An antibody against this UspA domain-containing protein from Streptomyces must cover a surface where acidic and basic side chains lie among hydrophobic ones. Burying a charge costs its hydration, so the problem is to gain nonpolar contact while giving polar groups suitable partners. Every structure and binding outcome here is computed, not measured.

The target sequence: MSETIEPLIVVGVDGSNHSKEALRWGVAQAKAIGGRVHAVMSWEWNTNPFAVGHGTPDELVGAEETARQRLADTVASAVGTSPGVPVFRRVEHGSPAQVLVDASKEAELTVVGTRGYGGFKGVLLGSVSQQVVQYAACTVVVVRAGEDED

The starting Fv: VH: QVHLVQSGAEVKEPGSSVTVSCKASGGTFRSSSISWVRQAPGQGLEWMGGIILSSGLATSAQRFQGRVTFTADESTTTVYMDLSSLRSDDTAVYYCARKPRWRPNVDSPDSNNGFDSWGQGTLVTVSS VL: EIVMTQSPATLSLSSGERATLSCRASRSLSTSVAWYQQKPGQAPRLLIYDASNRATGFSARFAGSGSGTEFTLTISSLQSEDSAIYYCQQTRGSLLHTFGQGTKVEIK

Co-folded model of the target and the binder:
């Protein structure tokens, strides 16, 4: 016998202004429906495109810690420390699209911005958002933000 | 409730290898990491390494690097520890343990969870 | 590597007394500490997580406290079934989780 739990809203967060607006939207929606939020940020071993090598255990822990700190800072910046609904911070190893598509399997809604960190001006949807829209297991909300300052 | 069931006890010769399996049932497989912890007779708990189930990323404690491998098979919800070049001081009980990366309906960061499910342990004896 | 140091090694008390177990971390952990109870022949059981949250199935007699580098487990009225070895553990992140060496609690 399964327990029924509050509706889950997953929000993809990468520190960009687009992702902060997505998080604000997700929190507002959670308030409206009595739900809860997972703010999800991905991490990978090597985020520097010019570095090549194997990760030691300490380096892998360092990469995860960096993502966790960035996520905490981003959530605090976007919705404060008392947002009025449960907001869980999740860091997940993997590509941003894979992480969000996997998380969507647990969610009522998956919320993304129109572009992420490093998105090109003039592209209507960034590549992560396109993949999430195409492959997510739940309803996807794409939140448009103001222009162009990341 | 997550249940972890491990393979049975093993008696091994020095220099050989052992594989211990850990089958998970209940709960969500991909939302966890699995660690391996061993306990030599009369000794404390020693973390050996682990694997993040959603991505397959694995690492080990430095003293086991080069000798231990962790893998997972999502289709059978089973995690494996392979330990090679066995020595008599590898005689221990080997536990698998789950760390959830997040908990439903609990307002805490995933990094602060403990190992909330443990296998029953697998005794590996390496004859001298 | 974060080293977790427990004291005392053994704590022998009478039934009904208060037991206090200490755990010190070599670096600040905020509240990323768990405690485990292990009885002979059994796997460890999660007792406390996030320094102070009691796991399901344990009496309110068990309380965890502390942050940073100093952590404490208290058993307010020791019962015979509390005889066990107690381990603290640093739980920061998904990987690399060191244990203290354990404190044995026994009833006189």
């Amino acid at each position: 016998m399964s327990e029924t739990i509050e509706p889950l809203i997953v929000v993809g967060v990468d520190g960009s202004n687009h992702s902060k607006e997505a998080l604000r939207w997700g929190v507002a929606q959670a308030k409206a429906i009595g739900g809860r939020v997972h703010a999800v940020m991905s991490w990978e071993w090597n985020t520097n495109p010019f570095a090549v090598g194997h990760g030691t255990p300490d380096e892998l822990v360092g990469a995860e810690e960096t993502a966790r700190q960035r996520l905490a800072d981003t959530v605090a910046s976007a919705v404060g420390t008392s947002p009025g609904v449960p907001v869980f911070r999740r860091v997940e190893h993997g590509s941003p699209a894979q992480v969000l598509v996997d998380a969507s399997k647990e969610a009522e809604l998956t919320v993304v911005g129109t572009r992420g960190y490093g998105g090109f001006k003039g592209v209507l949807l960034g590549s992560v958002s396109q993949q999430v829209v195409q492959y997510a297991a739940c309803t996807v909300v794409v939140v448009r933000a103001g222009e162009d300052e990341d | 409730q997550v249940h972890l069931v491990q393979s049975g006890a093993e008696v091994k010769e020095p220099g050989s290898s052992v594989t211990v399996s850990c089958k998970a049932s209940g709960g969500t497989f991909r939302s966890s990491s699995i660690s391996w912890v061993r306990q030599a007779p009369g000794q404390g708990l020693e973390w050996m390494g682990g694997i993040i189930l959603s991505s397959g990323l694995a690492t080990s404690a430095q003293r086991f690097q080069g000798r231990v491998t962790f893998t997972a098979d999502e289709s059978t919800t089973t995690v494996y520890m392979d330990l090679s070049s066995l020595r008599s001081d590898d005689t221990a009980v080997y536990y698998c343990a789950r760390k959830p990366r997040w908990r439903p309906n609990v307002d805490s960061p995933d990094s602060n969870n403990g190992f909330d499910s443990w296998g029953q342990g697998t005794l590996v004896t390496v004859s001298s | 590597e974060i080293v977790m140091t427990q004291s005392p090694a053994t704590l022998s008390l009478s039934s009904g007394e208060r037991a206090t177990l200490s755990c010190r971390a070599s670096r600040s952990l905020s509240t990323s500490v768990a405690w485990y109870q292990q009885k002979p022949g059994q796997a460890p059981r999660l007792l406390i997580y996030d320094a102070s949250n009691r796991a399901t199935g344990f009496s309110a007699r068990f309380a965890g406290s502390g942050s940073g580098t100093e952590f404490t487990l208290t058993i307010s009225s020791l019962q015979s079934e509390d005889s066990a070895i107690y381990y603290c553990q640093q739980t920061r992140g998904s990987l690399l989780h060191t244990f203290g060496q354990g404190t044995k609690v026994e009833i006189k």

Numbering is sequential along each chain. Each variant is made from, and compared with, the best design so far, called the incumbent.

## Variant 1

The heavy-chain CDR-H3 receives glutamate in place of Arg101, glutamate in place of Pro104 and threonine in place of Asp110. Arg101 forms a salt bridge with target Glu92, Pro104 has no steady contact, and Asp110 grazes target Arg89.

Relative to the starting design, these edits seem to favor complex formation in the model, and the variant becomes the incumbent. In a shifted pose, Glu101 pairs with target Arg90, despite lying near Glu92. Glu104 makes both a salt bridge and a backbone hydrogen bond with target Arg89, while Thr110 makes no steady contact. The loop probably gains by complementing neighboring arginines on a target strand.

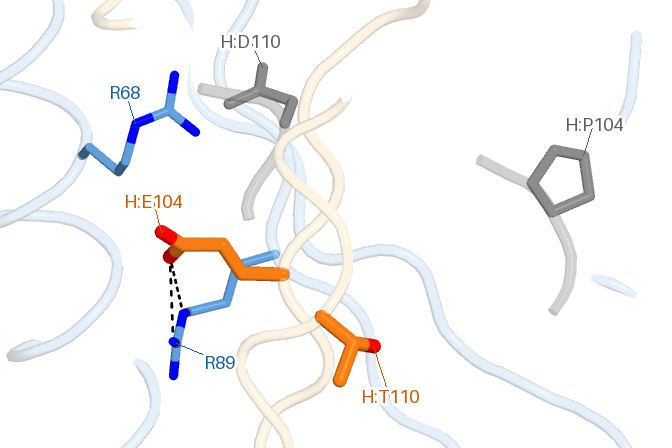
Heavy-chain Glu104 and Thr110 are shown with target Arg68 and Arg89, with old side chains gray, new ones orange and target residues blue. Throughout, dashed lines are the polar contacts of just the one model drawn; a bond that most other predictions lack is treated as absent in the text.

## Variant 2

The edits are glutamine in place of heavy-chain Lys99, which has no steady contact, and isoleucine in place of light-chain Arg92, which lies against target Val61 and pairs with Glu65.

The expectation is that this pair strengthens binding, and it is carried forward. Ile92 packs against target Val61 and Glu65, and its backbone hydrogen-bonds to Arg68; Gln99 remains out of contact. Nonpolar packing on this helix may outweigh the lost salt bridge, although the edits are not separated.

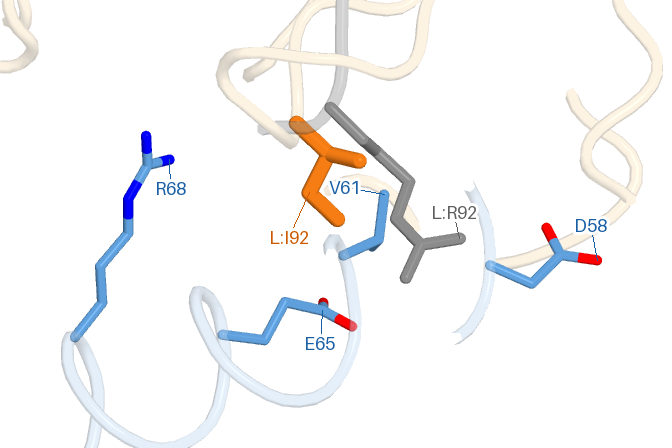
Isoleucine in place of light-chain Arg92 is shown with target Asp58, Val61, Glu65 and Arg68.

## Variant 3

The heavy chain takes alanine in place of Ser32, aspartate in place of Asn105 and glutamate in place of Asp107. Ser32 has no steady contact, Asn105 rests on target Phe88, and Asp107 brushes the target loop around Ser82.

The predicted outcome for target engagement is a large loss, so the incumbent stands. None of the new residues holds a contact. The pose shifts, heavy-chain Glu101 loses target Arg90, and heavy-chain Glu104 pairs with Arg36, suggesting that CDR-H3 has slipped.

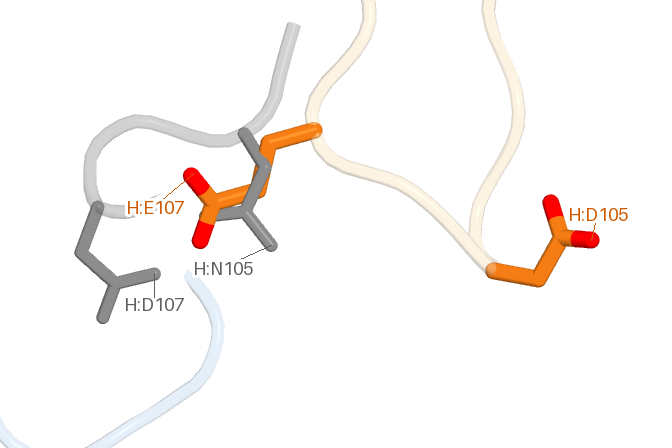
Aspartate in place of heavy-chain Asn105 and glutamate in place of Asp107 are overlaid on the old side chains.

## Variant 4

Aspartate in place of heavy-chain Asn105 and glutamate in place of Asp107 return, now with asparagine in place of Ser111, which has no steady contact.

Against the incumbent, this set seems to strongly disfavor the modelled complex and is dropped. Asn111 reaches target Arg68, but Asp105 leaves Phe88, Glu107 only grazes Val87, and the salt bridge to Arg90 breaks. One added contact apparently cannot repay a displaced loop.

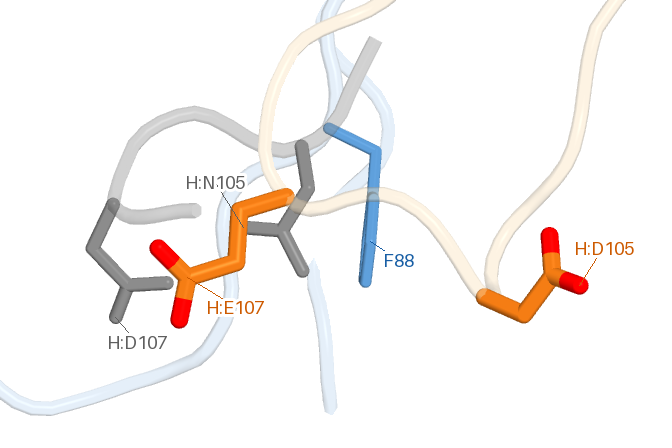
The edits to heavy-chain Asp105 and Glu107 are shown with target Phe88.

## Variant 5

Here the edits are threonine in place of heavy-chain Ser55, threonine in place of heavy-chain Val106 and lysine in place of light-chain Ile92. Ser55, in CDR-H2, hydrogen-bonds to target His93. Val106 nestles among target Thr81, Pro83, Val87 and Arg89, with a backbone hydrogen bond to Val87. Ile92 covers target Val61 and Glu65.

The edits are expected to weaken binding greatly and are discarded. The pose shifts; Thr55 keeps His93, Lys92 retains only Glu65, and Thr106 loses its contacts. Threonine resembles valine in shape, but its hydroxyl may suit this largely nonpolar site poorly.

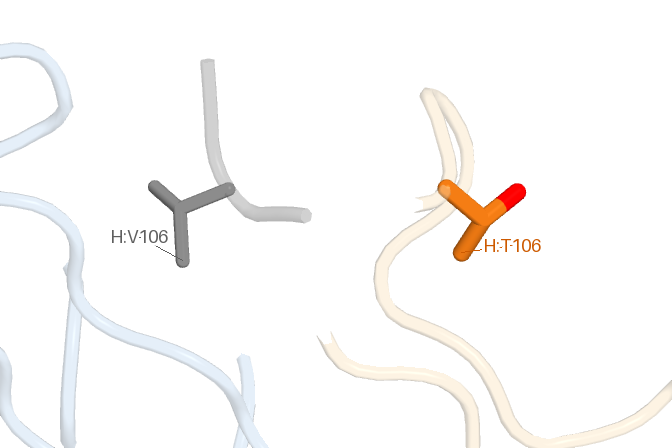
Threonine in place of heavy-chain Val106 is overlaid on the old side chain.

## Variant 6

The light chain receives histidine in place of Arg27, leucine in place of Gly93 and glutamate in place of Ser94. Arg27 pairs with target Glu65, Gly93 skims the same helix, and Ser94 hydrogen-bonds to Glu64.

The computed outcome is a large loss, and the incumbent remains. The antibody adopts a different pose, with His27 against target Gly62 and Glu65, Leu93 against Gln69, Arg70 and Asp73, and Glu94 paired with Lys20. Added bulk and an acid facing Glu64 plausibly make the original position untenable.

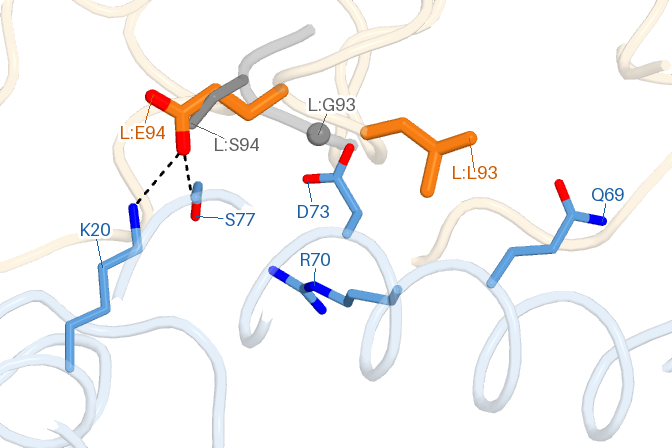
Light-chain Leu93 and Glu94 are shown with target Lys20, Gln69, Arg70, Asp73 and Ser77.

## Variant 7

The heavy chain takes glycine in place of Arg103, which sits near the like charge of target Arg90, and leucine in place of Val106, which is bonded to target Val87.

Relative to the incumbent, the pair is predicted to strongly disfavor association and is set aside. Neither new residue makes steady contact, and heavy-chain Glu101 loses Arg90. Any relief of repulsion may be outweighed by a floppier loop or by leucine's different shape.

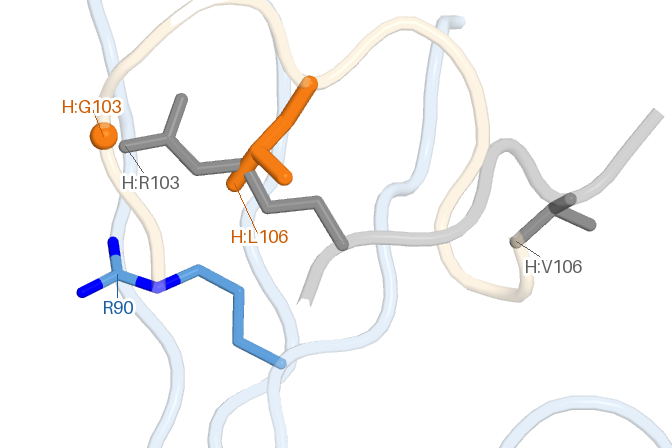
Heavy-chain Gly103 and Leu106 are shown with target Arg90.

## Variant 8

This variant has glycine in place of heavy-chain Leu57, aspartate in place of light-chain Ile92 and glycine in place of light-chain Leu95. Both leucines lie on target Leu60, Leu57 also meets His93, and Ile92 covers Val61 and Glu65.

Predicted binding is much weaker, and the variant is dropped. No reliable pose emerges. The likely cause is stripping nonpolar cover from Leu60 and Val61 while placing an acid near Glu65.

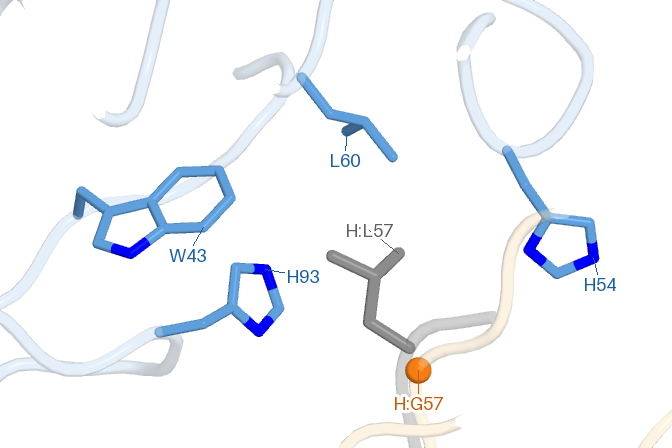
Glycine in place of heavy-chain Leu57 is shown in the earlier pose with target Trp43, His54, Leu60 and His93.

## Variant 9

The edits are glutamate in place of heavy-chain Trp102, aspartate in place of heavy-chain Arg103 and lysine in place of light-chain Arg27. Trp102 spreads across target Arg68, Arg89, Arg90 and Val91. Arg103 neighbors target Arg90, and Arg27 pairs with Glu65.

Modelled engagement suffers a large loss, leaving the incumbent unchanged. The antibody cannot be placed with confidence. Acids might seem apt beside arginines, but they probably cannot replace the indole's broad packing surface.

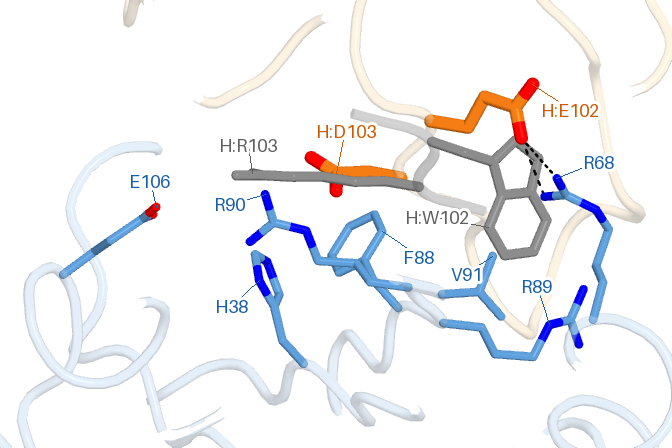
Heavy-chain Glu102 and Asp103 are shown with target His38, Arg68, Phe88 to Val91 and Glu106.

## Variant 10

The heavy chain receives glycine in place of Ser55, aspartate in place of Glu101 and phenylalanine in place of Glu104. The old residues engage target His93, Arg90 and Arg89, respectively.

These edits seem to strongly disfavor the predicted complex and are not kept. Gly55 scarcely reaches His93, and Phe104 only grazes target Leu8 and His38. Asp101 stays near the like-charged Glu92 without pairing with Arg90, perhaps because it is too short. Losing both arginine salt bridges is a likely cost.

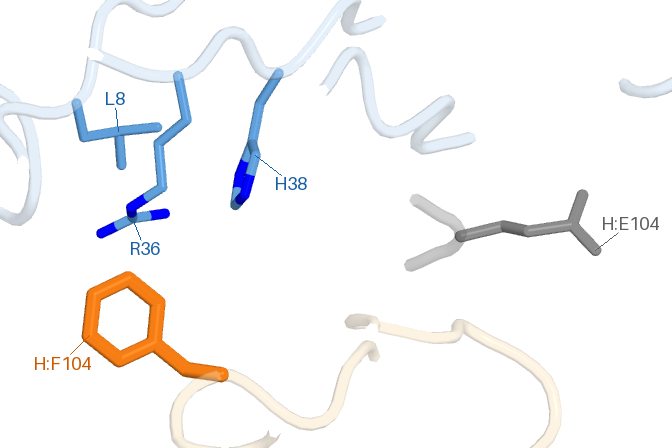
Phenylalanine in place of heavy-chain Glu104 is shown with target Leu8, Arg36 and His38.

## Variant 11

The heavy chain takes valine in place of Ala58, isoleucine in place of Glu104 and glutamine in place of Asn112. Only Glu104 has a steady target partner, Arg89.

Binding is expected to weaken sharply, so the incumbent holds. No dependable pose is found. Isoleucine cannot form the salt bridge, which is a plausible cause, though the other edits may disturb the loops.

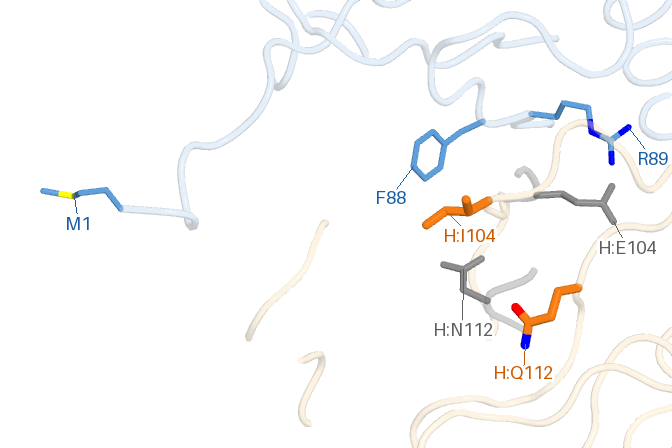
Heavy-chain Ile104 and Gln112 are shown with target Met1, Phe88 and Arg89.

## Variant 12

The edits are phenylalanine in place of heavy-chain Ser55, glutamine in place of heavy-chain Asn105 and arginine in place of light-chain Ser94. The old residues touch target His93, Phe88 and Glu64, respectively.

The predicted result is a large loss of engagement, and the edits are discarded. The pose is left uncertain. Every replacement is larger, so crowding may outweigh any attraction between Arg94 and Glu64.

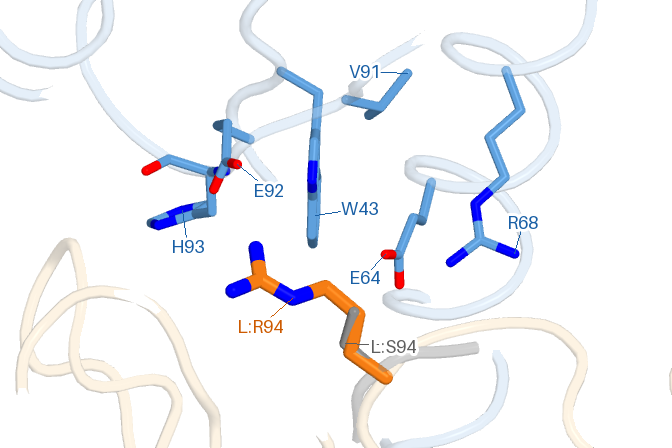
Arginine in place of light-chain Ser94 is shown in the earlier pose with target Trp43, Glu64, Arg68 and Val91 to His93.

## Variant 13

This variant carries tyrosine in place of heavy-chain Ser55, aspartate in place of heavy-chain Trp102 and tryptophan in place of light-chain Ile92. These positions contact target His93, the strand around Arg90, and the helix at Val61, respectively.

Relative to the incumbent, computed complex formation is strongly disfavored, and the variant is dropped. No trustworthy arrangement results. The edits may remove an aromatic ring where it fits and add rings where space is short.

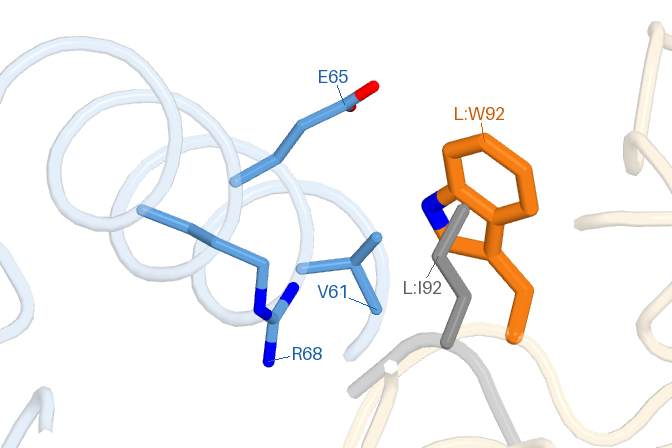
Tryptophan in place of light-chain Ile92 is shown with target Val61, Glu65 and Arg68.

## Variant 14

The heavy chain receives aspartate in place of Asn105, glutamate in place of Asp107 and glycine in place of Pro109. Asn105 rests on target Phe88, Asp107 brushes the loop around Ser82, and Pro109 has no steady contact.

The edits are expected to strengthen binding, and the variant becomes the incumbent. Asp105 keeps Phe88, Glu107 grazes target Thr81 and Ser82, and Gly109 stays out of contact. Heavy-chain Glu104 now also packs against target Arg89, and heavy-chain Val106 reaches Val75. Since the same acidic pair fares poorly in variants 3 and 4, its effect appears to depend on context. Glycine may let the loop settle, but it is never tested alone.

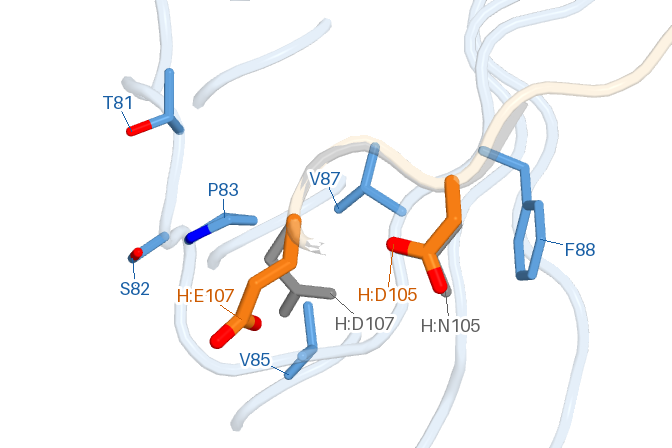
Heavy-chain Asp105 and Glu107 are shown with target Thr81, Ser82, Pro83, Val85, Val87 and Phe88.

## Variant 15

The edits are threonine in place of heavy-chain Ser55, proline in place of heavy-chain Val106 and alanine in place of light-chain Gly93. Ser55 bonds to target His93, Val106 packs around target Val87 and bonds to its backbone, and Gly93 skims Glu64 and Arg68.

The modelled outcome is a large loss, and the incumbent stays. Thr55 keeps His93 and Ala93 meets target Val61, but the pose shifts and Pro106 merely grazes Phe88. Proline lacks an amide hydrogen, which may spoil the backbone pairing.

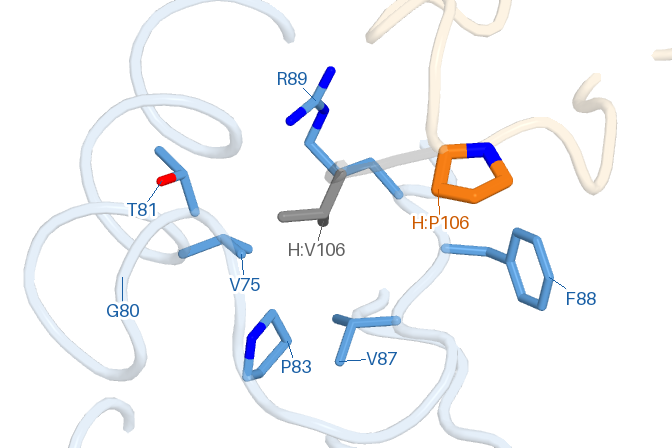
Proline in place of heavy-chain Val106 is shown with target Val75, Gly80, Thr81, Pro83 and Val87 to Arg89.

## What the predictions favor

The best design is variant 14, which also carries the edits of variants 1 and 2. It has a confidently modelled interface and is predicted to bind far better than the start.

Its sequence: VH: QVHLVQSGAEVKEPGSSVTVSCKASGGTFRSSSISWVRQAPGQGLEWMGGIILSSGLATSAQRFQGRVTFTADESTTTVYMDLSSLRSDDTAVYYCARQPEWREDVESGTSNNGFDSWGQGTLVTVSS VL: EIVMTQSPATLSLSSGERATLSCRASRSLSTSVAWYQQKPGQAPRLLIYDASNRATGFSARFAGSGSGTEFTLTISSLQSEDSAIYYCQQTIGSLLHTFGQGTKVEIK

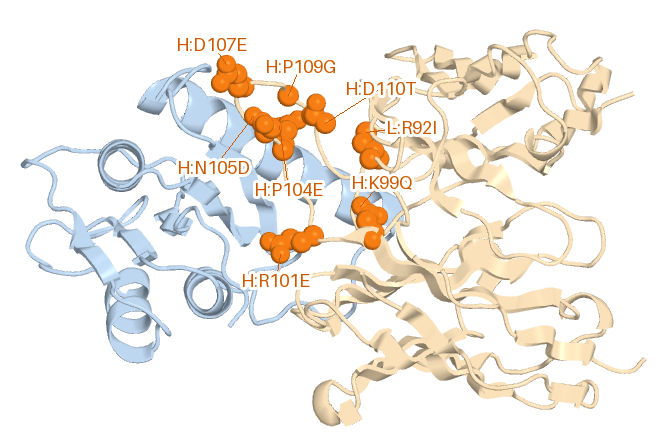
The final complex is shown with the target pale blue, the binder pale orange and the side chains that differ from the start as orange spheres.

The predictions favor a CDR-H3 fitted along the target strand from Val87 to Glu92. Heavy-chain positions 101 and 104 call for glutamates that reach target Arg90 and Arg89, position 102 for a broad aromatic ring, and position 106 for valine, with its backbone free to hydrogen-bond. Heavy-chain Arg103 and Arg30 add salt bridges to target Glu106 and Asp102.

Target Leu60 and Val61 suit aliphatic cover from heavy-chain Leu57 and light-chain Ile92 and Leu96. Small hydroxyl side chains at heavy-chain 55 and light-chain 94 serve target His93 and Glu64, while light-chain Arg27 pairs with Glu65.

Because edits come in groups, these preferences remain inferences. The predictions argue against enlarging those serines to bulky residues, exchanging nonpolar contacts for acids, removing or shortening the paired glutamates, and replacing heavy-chain Val106, even with a close relative.